# Side-chain edits in an antibody Fv modelled against an Erysipelotrichaceae alkaline-shock protein

The target was an alkaline-shock protein from Erysipelotrichaceae, or possibly one domain of it. The site spanned several strands, their adjoining loops and part of a helix.

Target sequence: MAQEYIAMNTKEKGLVALSTEVFSSIAAVCVEEDQAVELADKKAFKNAIQSKVVNDRLHIIVNVKVKYNSNVPDVASNLQRKIYENIKHMCDIEPEEIDIRVIGFDFKE

Starting Fv: VH: QVQLVQSGAEVKKPGSSVKVSCKASGGTFSSYESSWVRQAPGQGLEWMGSIDLILDTANYAQKFQGRVTITADESTSTAYMELSSLRSEDTAVYYCARIQYLMFLHWGQGTLVTVSS VL: DIQMTQSPSSVSASVGDRVTITCRASQGINHDLNWYQQKPGKAPKLLIYAANNLWSGVPSRFSGSGSGTDFTLTISSLQPEDFATYYCQQFKSGYTFGQGTKVEIK

Predicted structure:
Amino acid sequence: MAQEYIAMNTKEKGLVALSTEVFSSIAAVCVEEDQAVELADKKAFKNAIQSKVVNDRLHIIVNVKVKYNSNVPDVASNLQRKIYENIKHMCDIEPEEIDIRVIGFDFKE
Amino acid sequence: QVQLVQSGAEVKKPGSSVKVSCKASGGTFSSYESSWVRQAPGQGLEWMGSIDLILDTANYAQKFQGRVTITADESTSTAYMELSSLRSEDTAVYYCARIQYLMFLHWGQGTLVTVSS
Amino acid sequence: DIQMTQSPSSVSASVGDRVTITCRASQGINHDLNWYQQKPGKAPKLLIYAANNLWSGVPSRFSGSGSGTDFTLTISSLQPEDFATYYCQQFKSGYTFGQGTKVEIK
Repeated sequence: MAQEYIAMNTKEKGLVALSTEVFSSIAAVCVEEDQAVELADKKAFKNAIQSKVVNDRLHIIVNVKVKYNSNVPDVASNLQRKIYENIKHMCDIEPEEIDIRVIGFDFKE
Repeated sequence: QVQLVQSGAEVKKPGSSVKVSCKASGGTFSSYESSWVRQAPGQGLEWMGSIDLILDTANYAQKFQGRVTITADESTSTAYMELSSLRSEDTAVYYCARIQYLMFLHWGQGTLVTVSS
Repeated sequence: DIQMTQSPSSVSASVGDRVTITCRASQGINHDLNWYQQKPGKAPKLLIYAANNLWSGVPSRFSGSGSGTDFTLTISSLQPEDFATYYCQQFKSGYTFGQGTKVEIK
């Protein structure tokens, strides 16, 4: 079982590294706060969100269900932006890709 | 914008196999589910199967299960569809497409496969 | 697999006519249905998603309705560029297209 991480670009002495689980947790919070979506697996967000590092670039996949009668492209784009901005703000990392995957639609709740 | 370019037309004999390629270029945040849809002359659209390009898992329509194999090469951004045990009824235009948000949003130009005895 | 049945198979209409195309699923699919337009020699283009949502850049004369098993695509005032074949496609379980409805100029 391999654990992935990304090193922070700092001018300080020593290496600071962030586990990919940090980025998945930030994404999960963004989804929880968005009323138009929910994670595909509410009980285990690790199954709904995958974060990995490829060529020193962060890639995130988020599997969601979208509320019926939502504008799906707008919902996905807004969530993607929120995740990007939060990771950049909190971690000073620019994700290479944030893939919002709609796996179904839900009435609510 | 995502562009999908497919391999050229092929003529095949019954009982043989065909492998059609679909190279993606351009675009960013594009769908990672690659799909194949065929259309026989004068007929409608028929979904064959799809593959998740990141998870490398494939799903097939029941009609094609056992005859079709869909694969992808992430390093070249190319998806492949191989159809075996060809029959004359398999003569069709074969499209690759990208599925995003459960929608077929981007399509290749189509590849004519003719199966003649 | 879920079967999708379109009617009519073809319709002959004049510019300005209202055209209605129906699609019936073999089992309930909630709102999990898309509509596509295909012109000869071209790949299909998305018109309507999730039963009634107009895709970006699609003219407002196109609309979709229905839920469960019965769905309708309506073109409120047919234009010359609308002569094409139209397909419904379910996404409740796998993907299945209807057999198509050809719209021809009268």

Residues are numbered sequentially along each chain, not by an antibody scheme. All structures, and all judgments of whether binding rose, fell or held, were computed rather than measured. Each step edited the template, meaning the best design up to that point.

## 1. Heavy-chain Y101L + L102G

In CDR-H3, Y101 lay against target V72, P73, A76 and V102, and L102 against target V102, I103 and F105. The double edit was predicted to be strongly deleterious. The variant could not be placed reliably on the target, probably because shrinking both side chains removed too much hydrophobic surface.

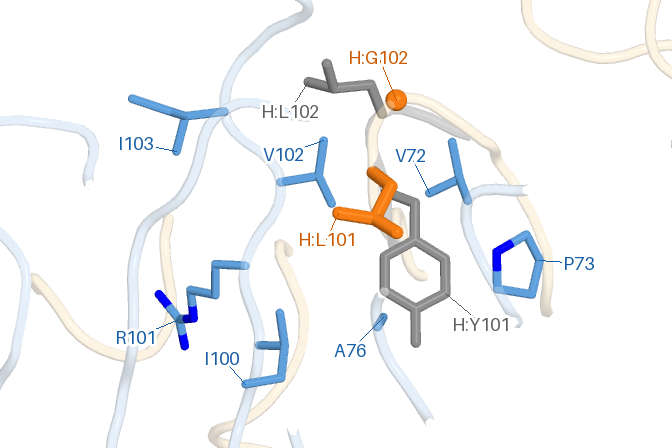
Heavy-chain Y101L + L102G laid onto the earlier pose near target V72, P73 and V102, with old side chains gray, new ones orange and target residues blue. Dashes in these pictures mark polar contacts in a single prediction; the text goes by what most predictions agree on, which may be fewer bonds.

## 2. Light-chain D32G

D32, in CDR-L1, formed a hydrogen bond with target Y68. With glycine there, the modelled interface improved, and the variant became the template. G32 only grazed target F107, but contacts appeared elsewhere: light-chain N30 met F107, heavy-chain L55 met target I103, and the heavy-chain S31 backbone bonded to target R101. Removing a carboxylate that was costly to bury may have let the Fv settle closer.

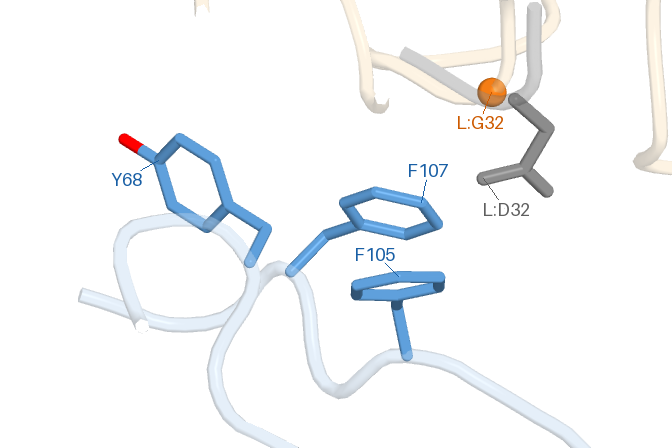
Light-chain D32G with target Y68, F105 and F107.

## 3. Heavy-chain I54V + light-chain N30E

Heavy-chain I54, in CDR-H2, touched target I61 and R101, while light-chain N30 rested on target F107. The pair was superior by the score and was carried forward. V54 and E30 kept the same partners, so the contacts did not explain the gain or assign it to either edit.

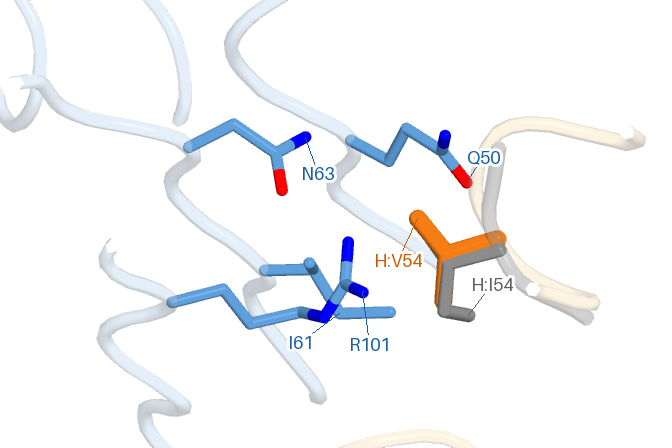
Heavy-chain I54V with target Q50, I61, N63 and R101.

## 4. Light-chain G32W + A50W

G32 lay at the edge of target F107, and A50, in CDR-L2, sat against target F105. Installing two tryptophans was expected to hurt binding severely. W32 reached target G104, and W50 reached V66, V72, V102 and F105, but heavy-chain T28, L55 and L102 each lost a contact. The bulky rings probably wedged the heavy chain away from the target.

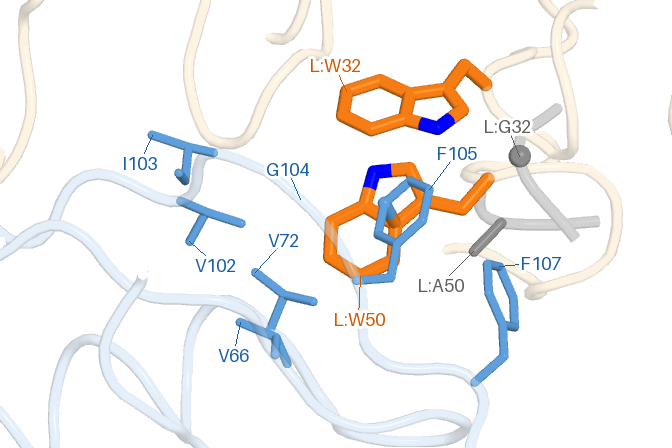
Light-chain G32W + A50W with target V66, V72, G104 and F105.

## 5. Light-chain Y49F

The framework residue Y49 leaned on target V72 and hydrogen-bonded to the backbone of S70 and V72. Without its hydroxyl, the modelled interface deteriorated. F49 still met target N71, V72 and P73, but both hydrogen bonds were gone. The exposed backbone here apparently needed a polar partner as well as a ring.

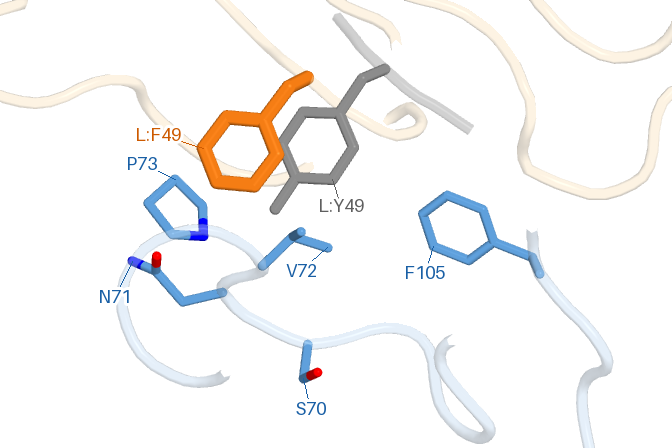
Light-chain Y49F with target S70, N71, V72 and P73.

## 6. Heavy-chain L55I + light-chain Y49K

Heavy-chain L55 contacted target I103, and light-chain Y49 held the backbone of target S70 and V72. This variant was far inferior by the score, and no dependable binding mode emerged. A flexible, charged lysine was plausibly a poor substitute for a ring beside V72, although L55I may have contributed.

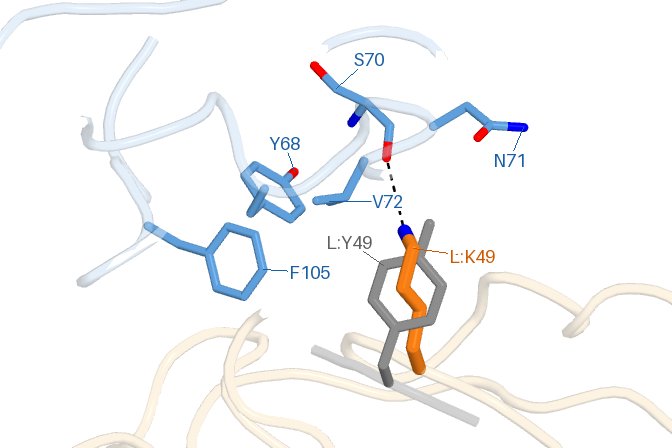
Light-chain Y49K with target Y68, S70, V72 and F105.

## 7. Light-chain A50L

The methyl group of A50 abutted target F105. Enlarging it to leucine was predicted to be deleterious. L50 touched target Y68, F105 and F107, but light-chain Y49 lost its bond to S70, and heavy-chain L55 and L102 lost I103 and G104, respectively. As in step 4, local bulk seemed to displace contacts elsewhere.

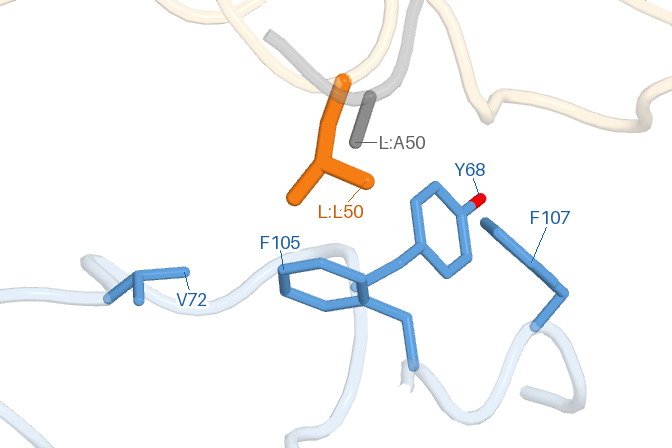
Light-chain A50L with target Y68, V72, F105 and F107.

## 8. Heavy-chain S31Y + light-chain N53T

Heavy-chain S31, in CDR-H1, hydrogen-bonded to target D99 and, through its backbone, to R101. Light-chain N53 bonded to the backbone of target Y68. Together the edits were expected to help, and the variant became the template.

Y31 spread across target K52, H59, I61, E97 and D99, bonded to H59 and kept the backbone bond to R101. T53 only brushed target N69 and S70, while light-chain N52 gained a bond to N69. Heavy-chain T28 and L55 lost their packing against E97 and I103. Tyrosine plausibly suited this mixed polar and nonpolar strand surface, but neither edit was tested alone.

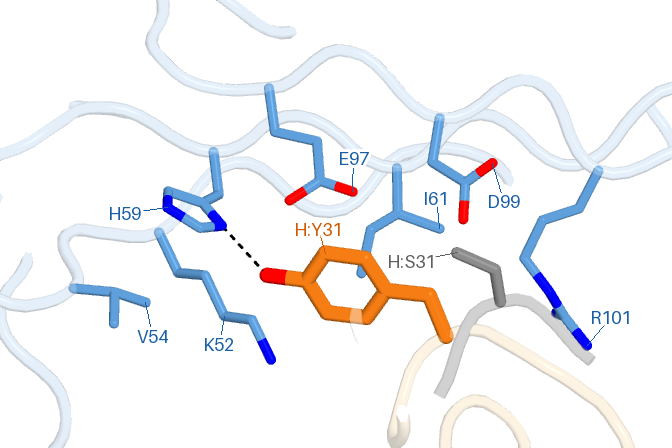
Heavy-chain S31Y with target K52, H59, I61, E97, D99 and R101.

## 9. Light-chain A50G + W55F

A50 adjoined target F105, and W55 covered target P73. When both were made smaller, the modelled interface deteriorated sharply. G50 retained only a marginal contact with target Y68, and F55 one with P73. Light-chain F91 also lost target F107, although heavy-chain M103 gained V72. Both smaller residues probably left gaps, with their separate costs unresolved.

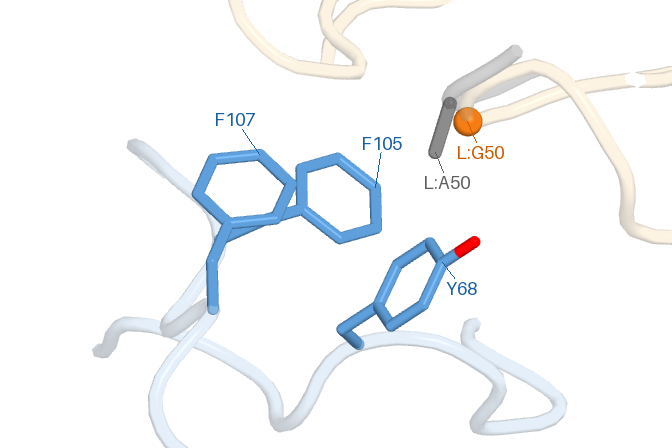
Light-chain A50G with target Y68, F105 and F107.

## 10. Heavy-chain Y101W

Y101 occupied the patch formed by target V72, P73, A76 and V102. Tryptophan was predicted to be neutral, so the template was retained. W101 kept all those partners and bonded to the backbone of target I100, while heavy-chain M103 reached V72. The patch appeared to accept either large aromatic, with no evident benefit from the added contacts.

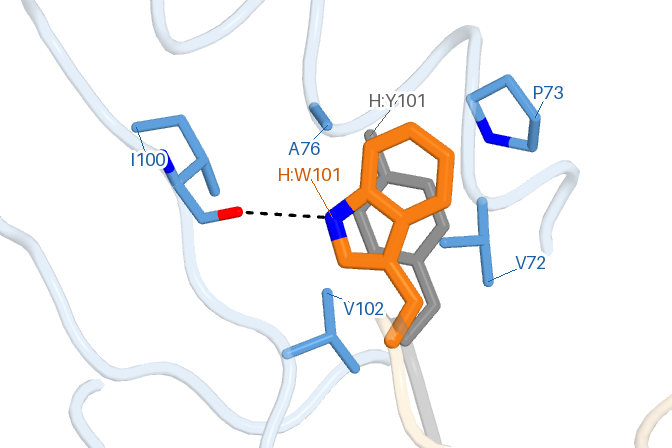
Heavy-chain Y101W with target V72, P73, A76, I100 and V102.

## 11. Heavy-chain V54I + Y101W

V54 touched target I61 and R101, and Y101 again started on the V72 patch. The combination was level with the template by the score and was not adopted. I54 kept the same partners, W101 and M103 behaved as in step 10, and heavy-chain L55 regained target I103. Valine and isoleucine thus seemed interchangeable at position 54, at least alongside W101.

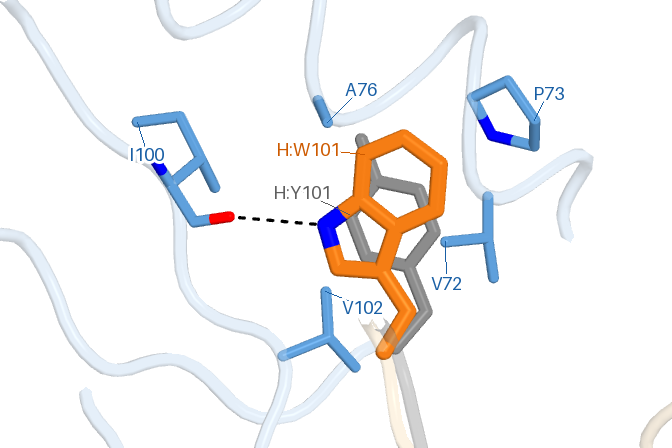
Heavy-chain Y101W, from the double edit, with target V72, P73, A76, I100 and V102.

## 12. Heavy-chain Y101L + light-chain T53S

Heavy-chain Y101 packed against target V72, P73, A76 and V102, whereas light-chain T53 skimmed N69 and S70. These edits were expected to hurt greatly, and the complex could not be modelled with confidence. Because T53 made so little contact and step 1 also contained Y101L, loss of the aromatic ring was the likelier cause.

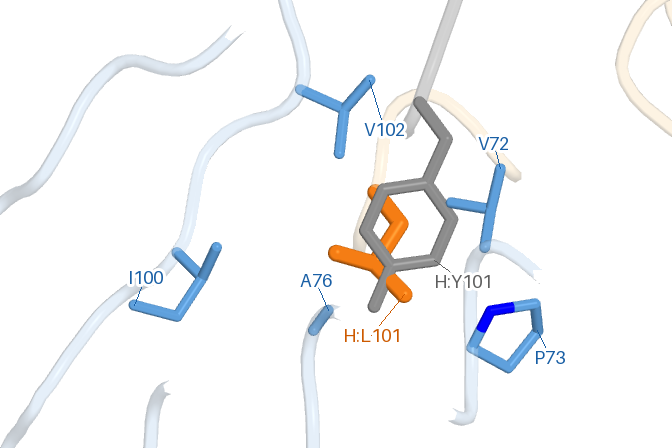
Heavy-chain Y101L with target V72, P73, A76, I100 and V102.

## 13. Heavy-chain L102M + light-chain F91E

Heavy-chain L102 lay along target I103, G104 and F105, and light-chain F91, in CDR-L3, met F105 and F107. The modelled interface deteriorated markedly. M102 no longer reached F105, and E91 no longer reached F107. A carboxylate against a phenylalanine was probably unfavorable, and the flexible methionine may have added to the loss.

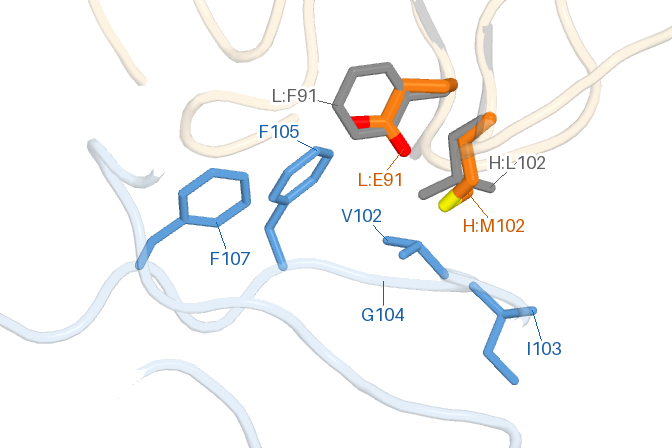
Heavy-chain L102M + light-chain F91E with target I103, G104, F105 and F107.

## 14. Heavy-chain D52N + light-chain N52D

Heavy-chain D52 formed a salt bridge with target R101. Light-chain N52 lay against target Y68 and hydrogen-bonded to Y68 and N69. The exchange was predicted to be highly deleterious. Both new residues made only faint contact, and the salt bridge and those hydrogen bonds disappeared. Heavy-chain T28 also lost its bond to target E97, and Y31 lost K52 and its bond to H59. Removing the charge opposite R101 was a plausible cause, though not isolated.

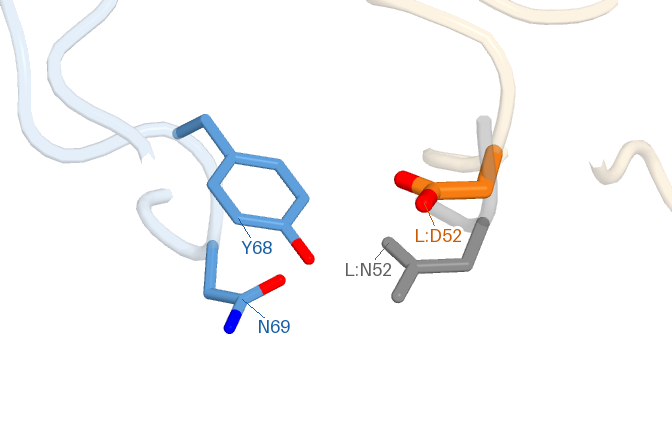
Light-chain N52D with target Y68 and N69.

## 15. Heavy-chain Y31N + light-chain N52I

Heavy-chain Y31 spanned target K52, H59, I61, E97 and D99, and light-chain N52 bonded to target Y68 and N69. Predicted binding was essentially unchanged, and the template stood. N31 touched I61, bonded to E97 and D99, and kept the backbone bond to R101. I52 packed against Y68 without hydrogen bonds, and light-chain H31 lost its bond to Y68.

New polar contacts may have offset the losses. The bonds made by light-chain N52 appeared dispensable here, suggesting that step 14 reflected the altered charges instead.

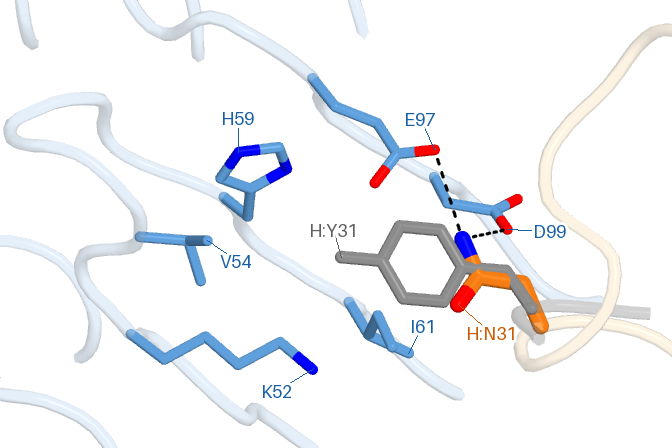
Heavy-chain Y31N with target K52, H59, I61, E97 and D99.

## Final design and requirements of the site

The best design overall came from step 8 and carried heavy-chain S31Y + I54V and light-chain N30E + D32G + N53T. It was far superior to the start by the score, and its interface was modelled with confidence.

Final Fv: VH: QVQLVQSGAEVKKPGSSVKVSCKASGGTFSYYESSWVRQAPGQGLEWMGSIDLVLDTANYAQKFQGRVTITADESTSTAYMELSSLRSEDTAVYYCARIQYLMFLHWGQGTLVTVSS VL: DIQMTQSPSSVSASVGDRVTITCRASQGIEHGLNWYQQKPGKAPKLLIYAANTLWSGVPSRFSGSGSGTDFTLTISSLQPEDFATYYCQQFKSGYTFGQGTKVEIK

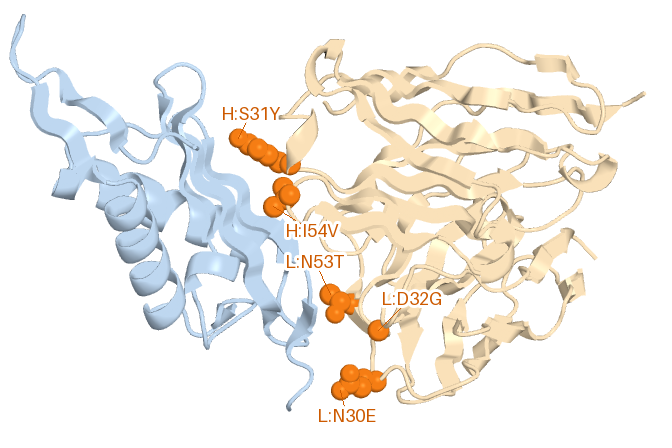
The final complex, with the target pale blue, the Fv pale orange and side chains that differ from the start as orange spheres.

The predictions favored a hydrophobic center with polar anchors around it. Target V72, P73, A76 and V102 called for tyrosine or tryptophan at heavy-chain 101, with light-chain W55 also covering P73. The stretch from target I103 to F107 was best served by heavy-chain L102 and light-chain F91 and A50. Alanine outperformed leucine at that last position, and the variants containing glycine or tryptophan there also fell behind. Nearby, glycine was preferred to aspartate at light-chain 32.

Among the anchors, the models favored the light-chain Y49 hydroxyl against the backbone of target S70 and V72, and an acidic heavy-chain D52 opposite target R101. Heavy-chain 31 and 54 and light-chain 52 appeared more permissive. The changes to avoid, inferred largely from paired edits, were bulk at light-chain 32 and 50, acidic side chains at light-chain 52 and 91, and loss of the aromatic rings at heavy-chain 101 and light-chain 49.